# Substitutions in a nanobody against a bacterial OmpA-like domain

The target is a bacterial OmpA-like domain-containing protein: MIDLPADILFDFDKAILRADAEQSLRKAAELLGSYPTAPVKVNGHTDGKGSDAYNDPLSLRRAQAVATWLKKNSGRGSTVAGLGKRRPVADNANADGSDNPDGRQRNRRVEIVIQPAAPKAATQE

The starting nanobody, numbered sequentially along its chain, is: QVQLQESGGGLVQAGGSLRLSCAASAANFSSYDMGWYRQAPGKERAAAAAAFSDGETVAADSVKGRFTISRDNAKNTVYLQMNSLKPEDTAVYYCAAWSKEDKDSGYWGQGTQVTVSS

Predicted structure:
Amino acid sequence: MIDLPADILFDFDKAILRADAEQSLRKAAELLGSYPTAPVKVNGHTDGKGSDAYNDPLSLRRAQAVATWLKKNSGRGSTVAGLGKRRPVADNANADGSDNPDGRQRNRRVEIVIQPAAPKAATQE
Amino acid sequence: QVQLQESGGGLVQAGGSLRLSCAASAANFSSYDMGWYRQAPGKERAAAAAAFSDGETVAADSVKGRFTISRDNAKNTVYLQMNSLKPEDTAVYYCAAWSKEDKDSGYWGQGTQVTVSS
């Protein structure tokens, strides 16, 4: 499982990969090379700012950008999902209700998951 | 404010097709991002496809290659062409709109039922 901070991959509010994102993406592709037959999932995540209507498709667009890069640059196929703000790894706000920018930064991420199972026939979803 | 109205849902056999439409009442429709979400029984609502104001589209892998989102800015309408339908596509389908200027609120339609029988 590889977590890539969105701030390294994309400019604010965007889903086009930054030029300097390639270093991080090449390291991820190298790690995937150690598991050459495992299925790969790419999950996009946002912080807690904004609605689900805004965040879900942004996270999907970001996940697709990473998946497209991996296919083009390493030949590795993957499935994508946009999980919006529903899977935080850190608190978006402090206990007193004030904003927690560090927690929000941790939540803004693309997650690359290496699946150890055999390929499933249910790819029709 | 934006009001959204879905149409085109119904009952269809597996392998069939449906076309959903979403009419929007919005000033400056072309500046909004638009999308289709679905909620299957017992599941959370999730994005199926989106058509961004810059002309790009995305689709969830579960529907990619089968569903095509498109928009007609002259008619203030977004469409979802659903082909090769499967029973797993059974859900209430919602149209949604959002913009960078109003990302704290999303606008939603009331939903249209799609039921795919085997």
């Amino acid at each position: 499982m590889i977590d890539l901070p969105a701030d390294i991959l994309f400019d604010f509010d965007k889903a086009i990969l930054r030029a300097d994102a390639e270093q991080s993406l090449r390291k991820a592709a190298e790690l995937l090379g150690s598991y050459p037959t495992a299925p790969v999932k790419v999950n996009g995540h946002t912080d807690g700012k904004g609605s689900d209507a805004y965040n879900d498709p942004l996270s999907l667009r970001r996940a697709q950008a990473v998946a497209t890069w991996l296919k083009k640059n390493s030949g590795r196929g993957s499935t994508v999902a946009g999980l919006g703000k529903r899977r935080p790894v850190a608190d978006n706000a402090n206990a007193d209700g004030s904003d927690n920018p560090d927690g929000r930064q941790r939540n803004r991420r693309v997650e690359i998951v290496i699946q150890p199972a055999a390929p499933k026939a249910a790819t029709q979803e | 404010q934006v009001q959204l109205q879905e149409s085109g849902g119904g009952l269809v056999q597996a392998g069939g097709s449906l076309r959903l439409s979403c009419a929007a009442s919005a000033a400056n429709f072309s500046s909004y991002d638009m999308g289709w979400y679905r909620q299957a029984p017992g599941k959370e609502r999730a994005a199926a496809a989106a058509a961004f104001s810059d002309g790009e589209t995305v689709a969830a892998d579960s529907v990619k290659g089968r569903f095509t989102i498109s928009r007609d800015n002259a008619k203030n309408t977004v469409y979802l062409q659903m082909n090769s339908l499967k029973p797993e596509d059974t859900a209430v389908y919602y149209c949604a709109a959002w913009s960078k200027e109003d990302k704290d609120s999303g606008y939603w339609g009331q939903g249209t039922q799609v039921t795919v029988s085997s």

All structures and binding outcomes here are computed predictions, not measurements.

## D33S/K103M/G106A

What happens when D33S in CDR1 joins K103M and G106A in CDR3?

Result: The modelled interface improves, and this mutant becomes the current lead.

Binder Lys103 formed a salt bridge with target Asp13. Methionine gives that up but keeps the backbone hydrogen bonds to target Ser51 and packs against target Phe12 as well as Tyr54. A flexible, nonpolar side chain plausibly suits these aromatic neighbours. Binder positions 33 and 106 make little contact before or after, though they may share the credit.

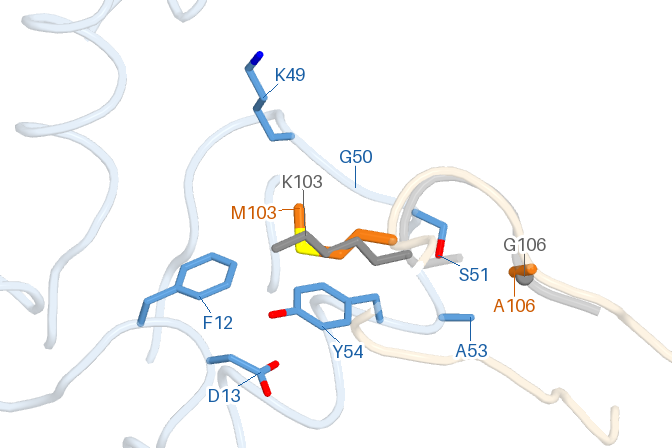
K103M and G106A near target Phe12, Asp13, Ser51 and Tyr54, with old side chains gray, new ones orange and target residues blue. Dashes in these pictures mark polar contacts in a single prediction; the text counts only contacts that most of the models share.

## W98G/A106T

How does CDR3 respond to glycine at 98 and threonine at 106?

Result: The mutant is far inferior by the score.

Binder Trp98 lay against Ala53, Tyr54 and Pro57 on a target helix, a surface glycine cannot cover. Binder Tyr37 also loses its hold there. The new Thr106 hydrogen-bonds to the backbone of target Asp52 and Ala53, apparently too little compensation.

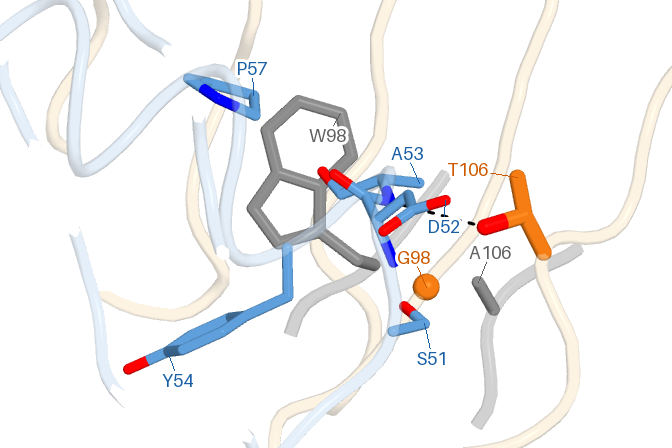
W98G and A106T beside target Asp52, Ala53, Tyr54 and Pro57.

## E56D/S99R/K100A/S105R

What comes of shortening an acid in CDR2 while rearranging the charges of CDR3?

Result: This mutant is superior by the score and takes over as the current lead.

Binder Glu56 only packed against target Arg61, whereas Asp56 adds a salt bridge. K100A removes a positive charge close to target Lys14, probably easing repulsion. Neither new arginine makes a steady contact, and the four contributions cannot be separated.

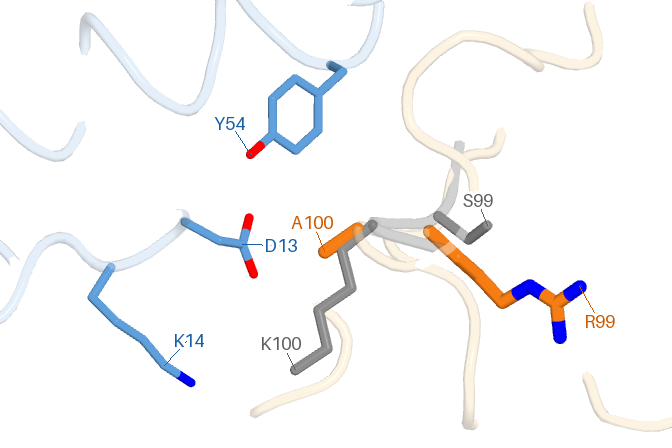
K100A and S99R with target Asp13, Lys14 and Tyr54.

## A50V/D56Y

How do two larger side chains fare in CDR2?

Result: The modelled interface deteriorates.

Binder Tyr56 rests against target Arg61 but cannot pair with its charge as aspartate did. Binder Val50 touches target Pro57, just as alanine did. In the framework, Glu44 loses its salt bridge to target Arg86, so the cost may extend beyond CDR2.

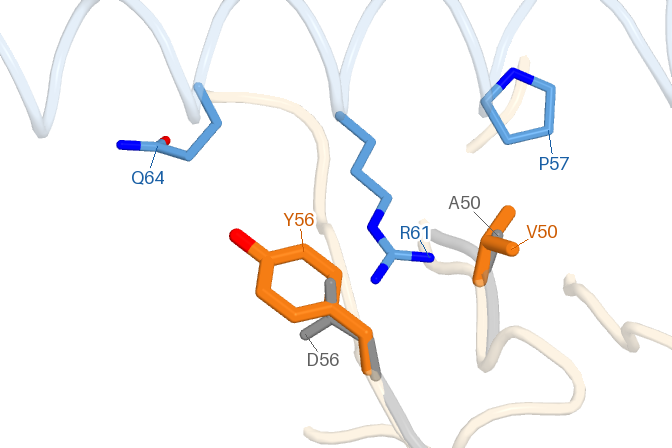
D56Y and A50V near target Pro57, Arg61 and Gln64.

## N28D/S33D

What do two aspartates in CDR1 do?

Result: By the score, the mutant is inferior to the current lead.

Neither position touches the target steadily, before or after, so direct contacts do not explain this. Elsewhere, binder Glu44 loses a salt bridge to target Arg87, and binder Ala47 leaves target Pro57.

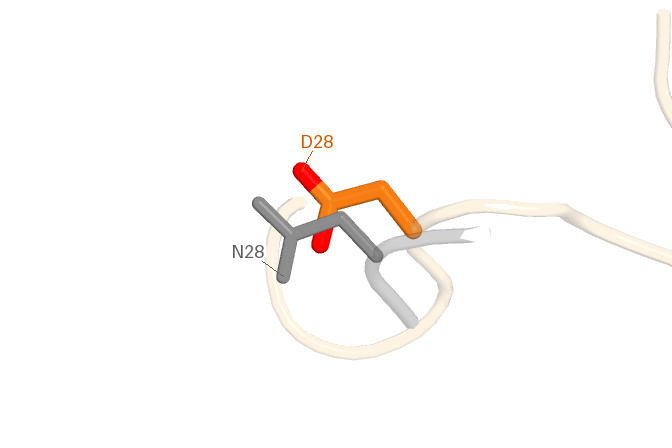
N28D, with no target residue close enough to be drawn.

## F52T/D54R/D104G

What follows from changing two CDR2 residues and putting glycine in CDR3?

Result: The modelled interface deteriorates sharply, and no reliable binding pose emerges.

In the current lead, binder Phe52 packs against target Pro57 and Arg61, binder Asp54 pairs with Arg61, and binder Asp104 hydrogen-bonds to the backbone of target Gly50. All three side chains are replaced, and an arginine at 54 could repel the target's arginine.

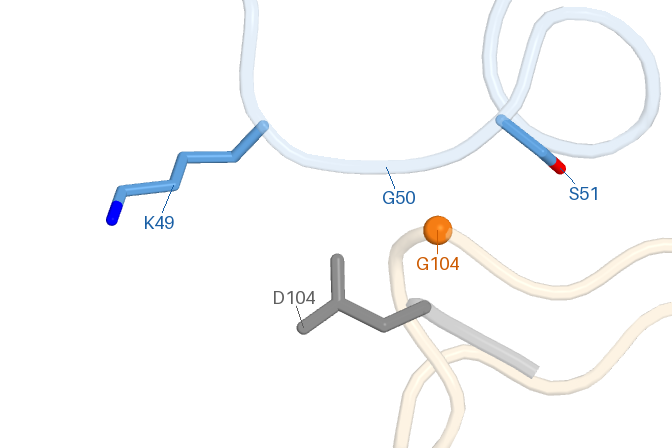
D104G beside target Lys49, Gly50 and Ser51.

## A50V/D56V

How does CDR2 do with valine at both positions?

Result: The score places this mutant far below the current lead.

Binder Val50 still meets target Pro57, and Val56 touches target Arg61 without the salt bridge. This mutant differs from A50V/D56Y only at 56, so valine appears the poorer replacement, perhaps because it offers arginine neither a charge nor an aromatic face.

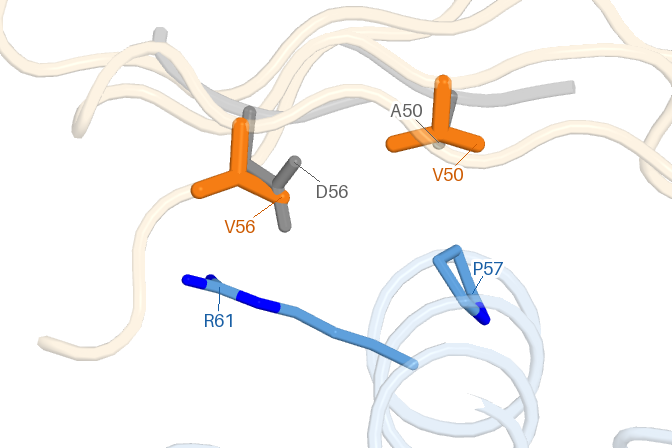
D56V and A50V next to target Pro57 and Arg61.

## A50W/M103N

What about tryptophan in CDR2 with asparagine in CDR3?

Result: The mutant is far inferior by the score, with no trustworthy pose.

Binder Ala50 sits against target Pro57, where tryptophan may not fit. Binder Met103 packs against target Phe12, Lys49, Gly50 and Tyr54 in the current lead, and the shorter, polar asparagine probably cannot replace it. Either change could be responsible.

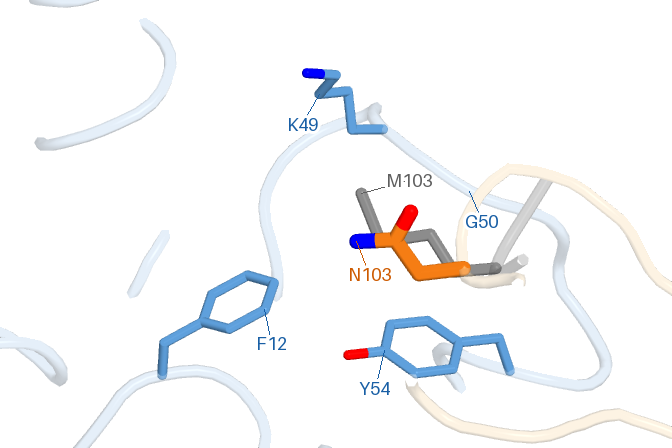
M103N among target Phe12, Lys49, Gly50 and Tyr54.

## M34I/F52M

What is the effect of isoleucine in CDR1 and methionine in CDR2?

Result: The modelled interface improves, making this the current lead.

Binder Phe52 touched target Pro57 and Arg61, while methionine keeps only Arg61. Position 34 makes no steady contact in either form. Binder Ala59 gains a backbone hydrogen bond to target Gln64, but binder Lys64 loses its bond to that residue, and binder Asp54 loses its salt bridge to target Arg61. The contacts do not readily explain the gain.

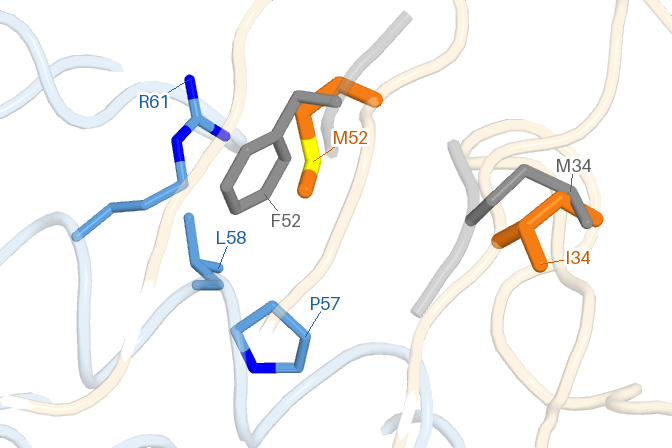
F52M and M34I, shown with target Pro57, Leu58 and Arg61.

## D56R/A96F/M103F/D104E

How does a charge reversal in CDR2 combine with three larger residues in CDR3?

Result: The modelled interface deteriorates severely, leaving the pose uncertain.

D56R turns the salt-bridge partner of target Arg61 into a like charge. Phenylalanines replace binder Ala96, which only grazed target Ala53, and the flexible Met103, while the acid facing target Gly50 grows longer. Repulsion and crowding are both plausible.

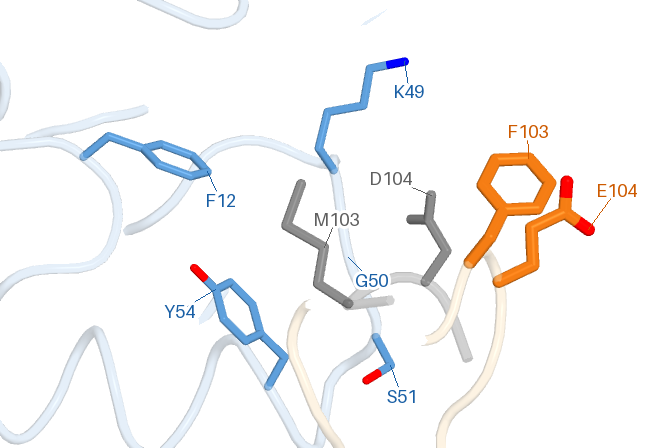
M103F and D104E, laid onto the earlier design's pose, near target Phe12, Lys49, Gly50, Ser51 and Tyr54.

## A59T/W98M

What changes with threonine in CDR2 and methionine in CDR3?

Result: This mutant is inferior by the score.

Binder Thr59 keeps the hydrogen bond to target Gln64, which uses the binder's backbone. Binder Met98 packs against target Ala53 and Tyr54 but, unlike tryptophan, misses Pro57. That narrower coverage is the likelier cause.

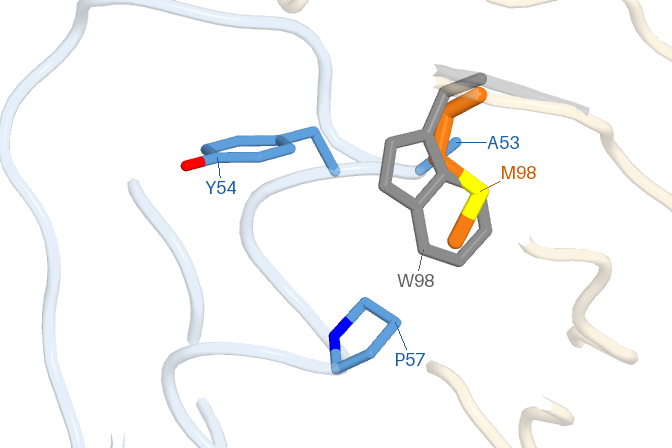
W98M against target Ala53, Tyr54 and Pro57.

## W98L/M103N/A106L

How does CDR3 take two leucines and an asparagine?

Result: The score is far inferior, and the model finds no dependable pose.

Binder Trp98 and Met103 both packed against target Tyr54, so shrinking them together probably strips much of that ring's cover. Leucine also adds bulk at binder position 106, where alanine only brushed target Ser51 and Ala53.

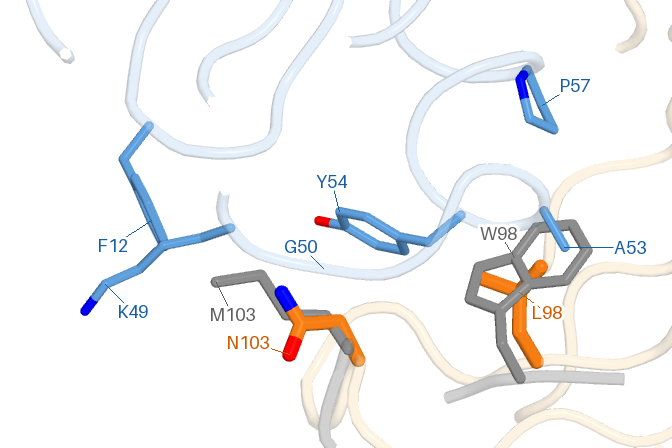
M103N and W98L near target Phe12, Ala53, Tyr54 and Pro57.

## V58T/A96L/D104E

What if CDR2 gains a hydroxyl while two CDR3 side chains grow?

Result: The modelled interface deteriorates greatly, with no convincing pose.

Binder Val58 packed against target Leu60 and Arg61. Threonine has a similar shape but would bring a polar group to that contact. Leu96 might crowd the binder near target Ala53, and Glu104 lengthens the partner of target Gly50. No single cause stands out.

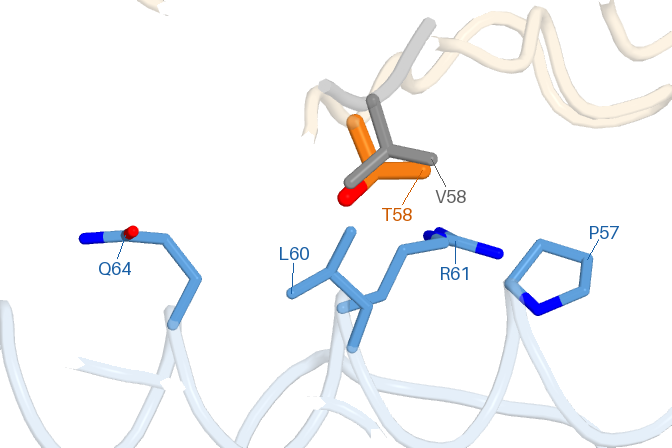
V58T near target Pro57, Leu60, Arg61 and Gln64.

## M52W/W98I/D104N

What happens with tryptophan added to CDR2, removed from CDR3, and an amide at 104?

Result: By the score this mutant is far inferior, and its placement is unreliable.

Isoleucine is probably too small for the target helix patch that binder Trp98 covered. Trp52 adds bulk where methionine met target Arg61, and Asn104 removes the charge from the hydrogen-bond partner of target Gly50.

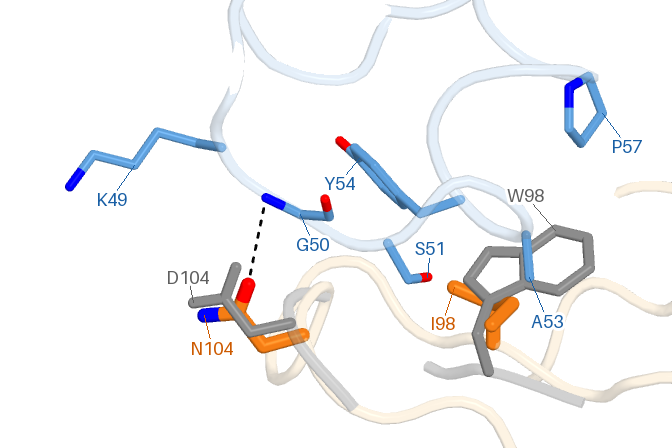
W98I and D104N with target Gly50, Ser51, Ala53, Tyr54 and Pro57.

## V58I/D104E

What does one extra carbon do at each of these CDR2 and CDR3 positions?

Result: The modelled interface deteriorates.

Binder Ile58 keeps target Leu60 and Arg61 and adds Pro57. Binder Glu104 keeps the hydrogen bond to target Gly50 and also packs against it. However, binder Ala47 and Met52 lose their contacts with target Pro57 and Arg61, respectively, suggesting that the added bulk disturbs the fit nearby.

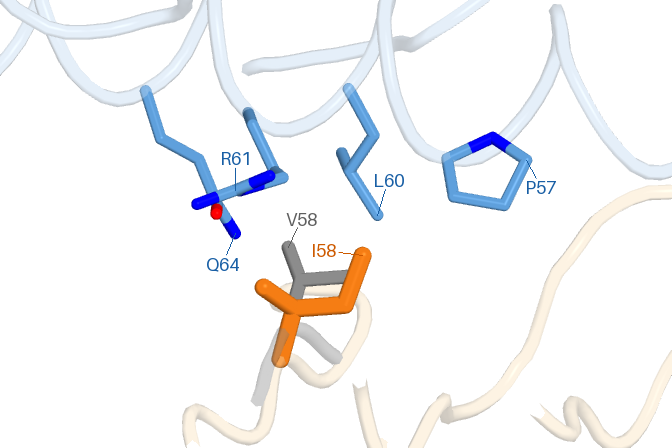
V58I beside target Pro57, Leu60, Arg61 and Gln64.

## S30G/I34M/M52F

What if positions 34 and 52 revert, alongside a glycine in CDR1?

Result: The mutant is inferior by the score.

Binder Phe52 regains target Pro57, and the salt bridge from binder Asp54 to target Arg61 returns. Neither CDR1 position makes steady contact. Restored contacts do not explain the decline, which agrees with the earlier preference for Ile34 with Met52, although S30G may contribute.

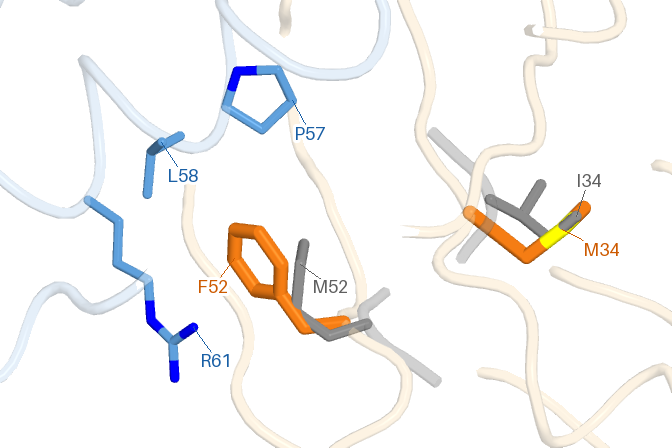
M52F and I34M, shown with target Pro57, Leu58 and Arg61.

## D56N/D104L

How does the binder fare with neutral replacements for aspartates in CDR2 and CDR3?

Result: The modelled interface deteriorates relative to the current lead.

Binder Asn56 loses the salt bridge and hardly reaches target Arg61. The side chain of binder Leu104 cannot hydrogen-bond to target Gly50 and only skims the loop. Both lost polar contacts probably matter.

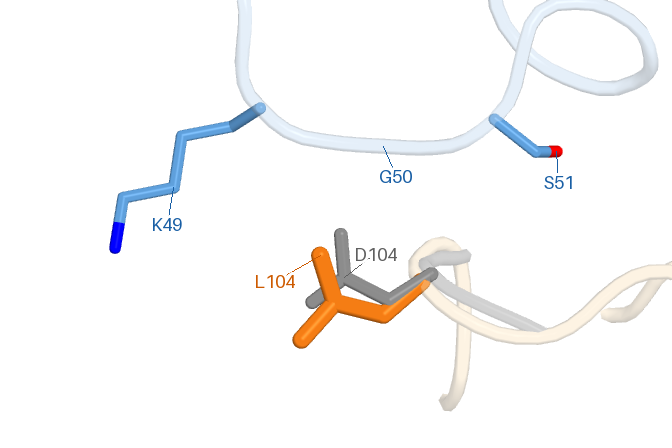
D104L next to target Lys49, Gly50 and Ser51.

## V58N/A96P/D104Q

What comes of asparagine in CDR2 with proline and glutamine in CDR3?

Result: This mutant is far inferior by the score, and no credible pose is found.

Asparagine would put a polar group where binder Val58 met target Leu60. Proline at 96 could distort the base of CDR3, and Gln104 changes both the length and charge of the residue facing target Gly50.

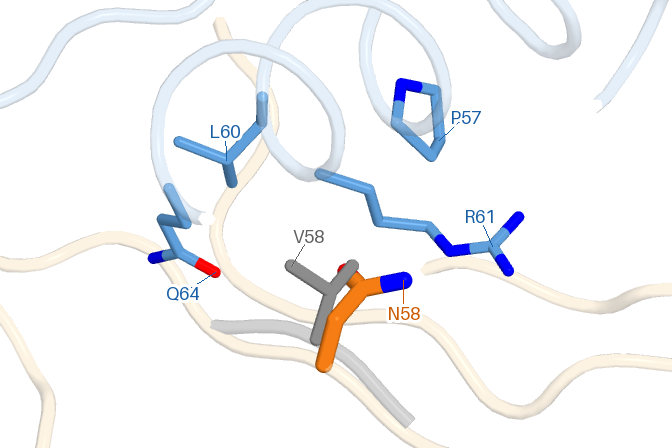
V58N, laid onto the earlier design's pose, near target Pro57, Leu60, Arg61 and Gln64.

## The final design and what the target wants

The best design carries D33S/K103M/G106A, E56D/S99R/K100A/S105R and M34I/F52M. It is far superior to the start by the score, and its interface is predicted with confidence.

Its sequence is: QVQLQESGGGLVQAGGSLRLSCAASAANFSSYSIGWYRQAPGKERAAAAAAMSDGDTVAADSVKGRFTISRDNAKNTVYLQMNSLKPEDTAVYYCAAWRAEDMDRAYWGQGTQVTVSS

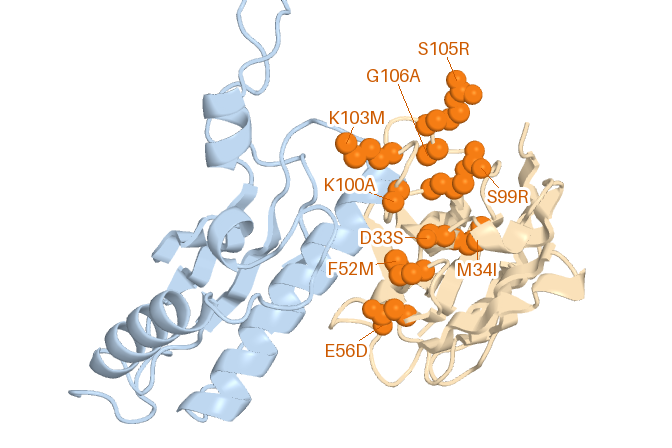
The final complex, with the target pale blue, the binder pale orange and side chains that differ from the start as orange spheres.

The predictions favor nonpolar cover for the target's helical surface. Binder Trp98 spans target Ala53, Tyr54 and Pro57, supported by framework Tyr37, Ala47 and Trp108. Compact Ala50 and Val58 suit target Pro57 and Leu60, respectively, while flexible Met52 lies along target Arg61 and Met103 along target Tyr54 and the adjoining loop.

Around this patch, they favor short acids: binder Asp56 for target Arg61, and binder Asp104 for the backbone of target Gly50. Framework Glu44 pairs with target Arg86 and Arg87. Further hydrogen bonds link binder residues 103, 59 and 61 to target Ser51, Gln64 and Val80, respectively.

The predictions disfavor shrinking binder Trp98, replacing either short acid, enlarging Ala50 or Ala96, putting polar residues at 58 or 103, and placing positive charge opposite target Arg61. Because every mutant combined substitutions, these preferences are inferences, and extra contacts alone did not guarantee better predicted binding.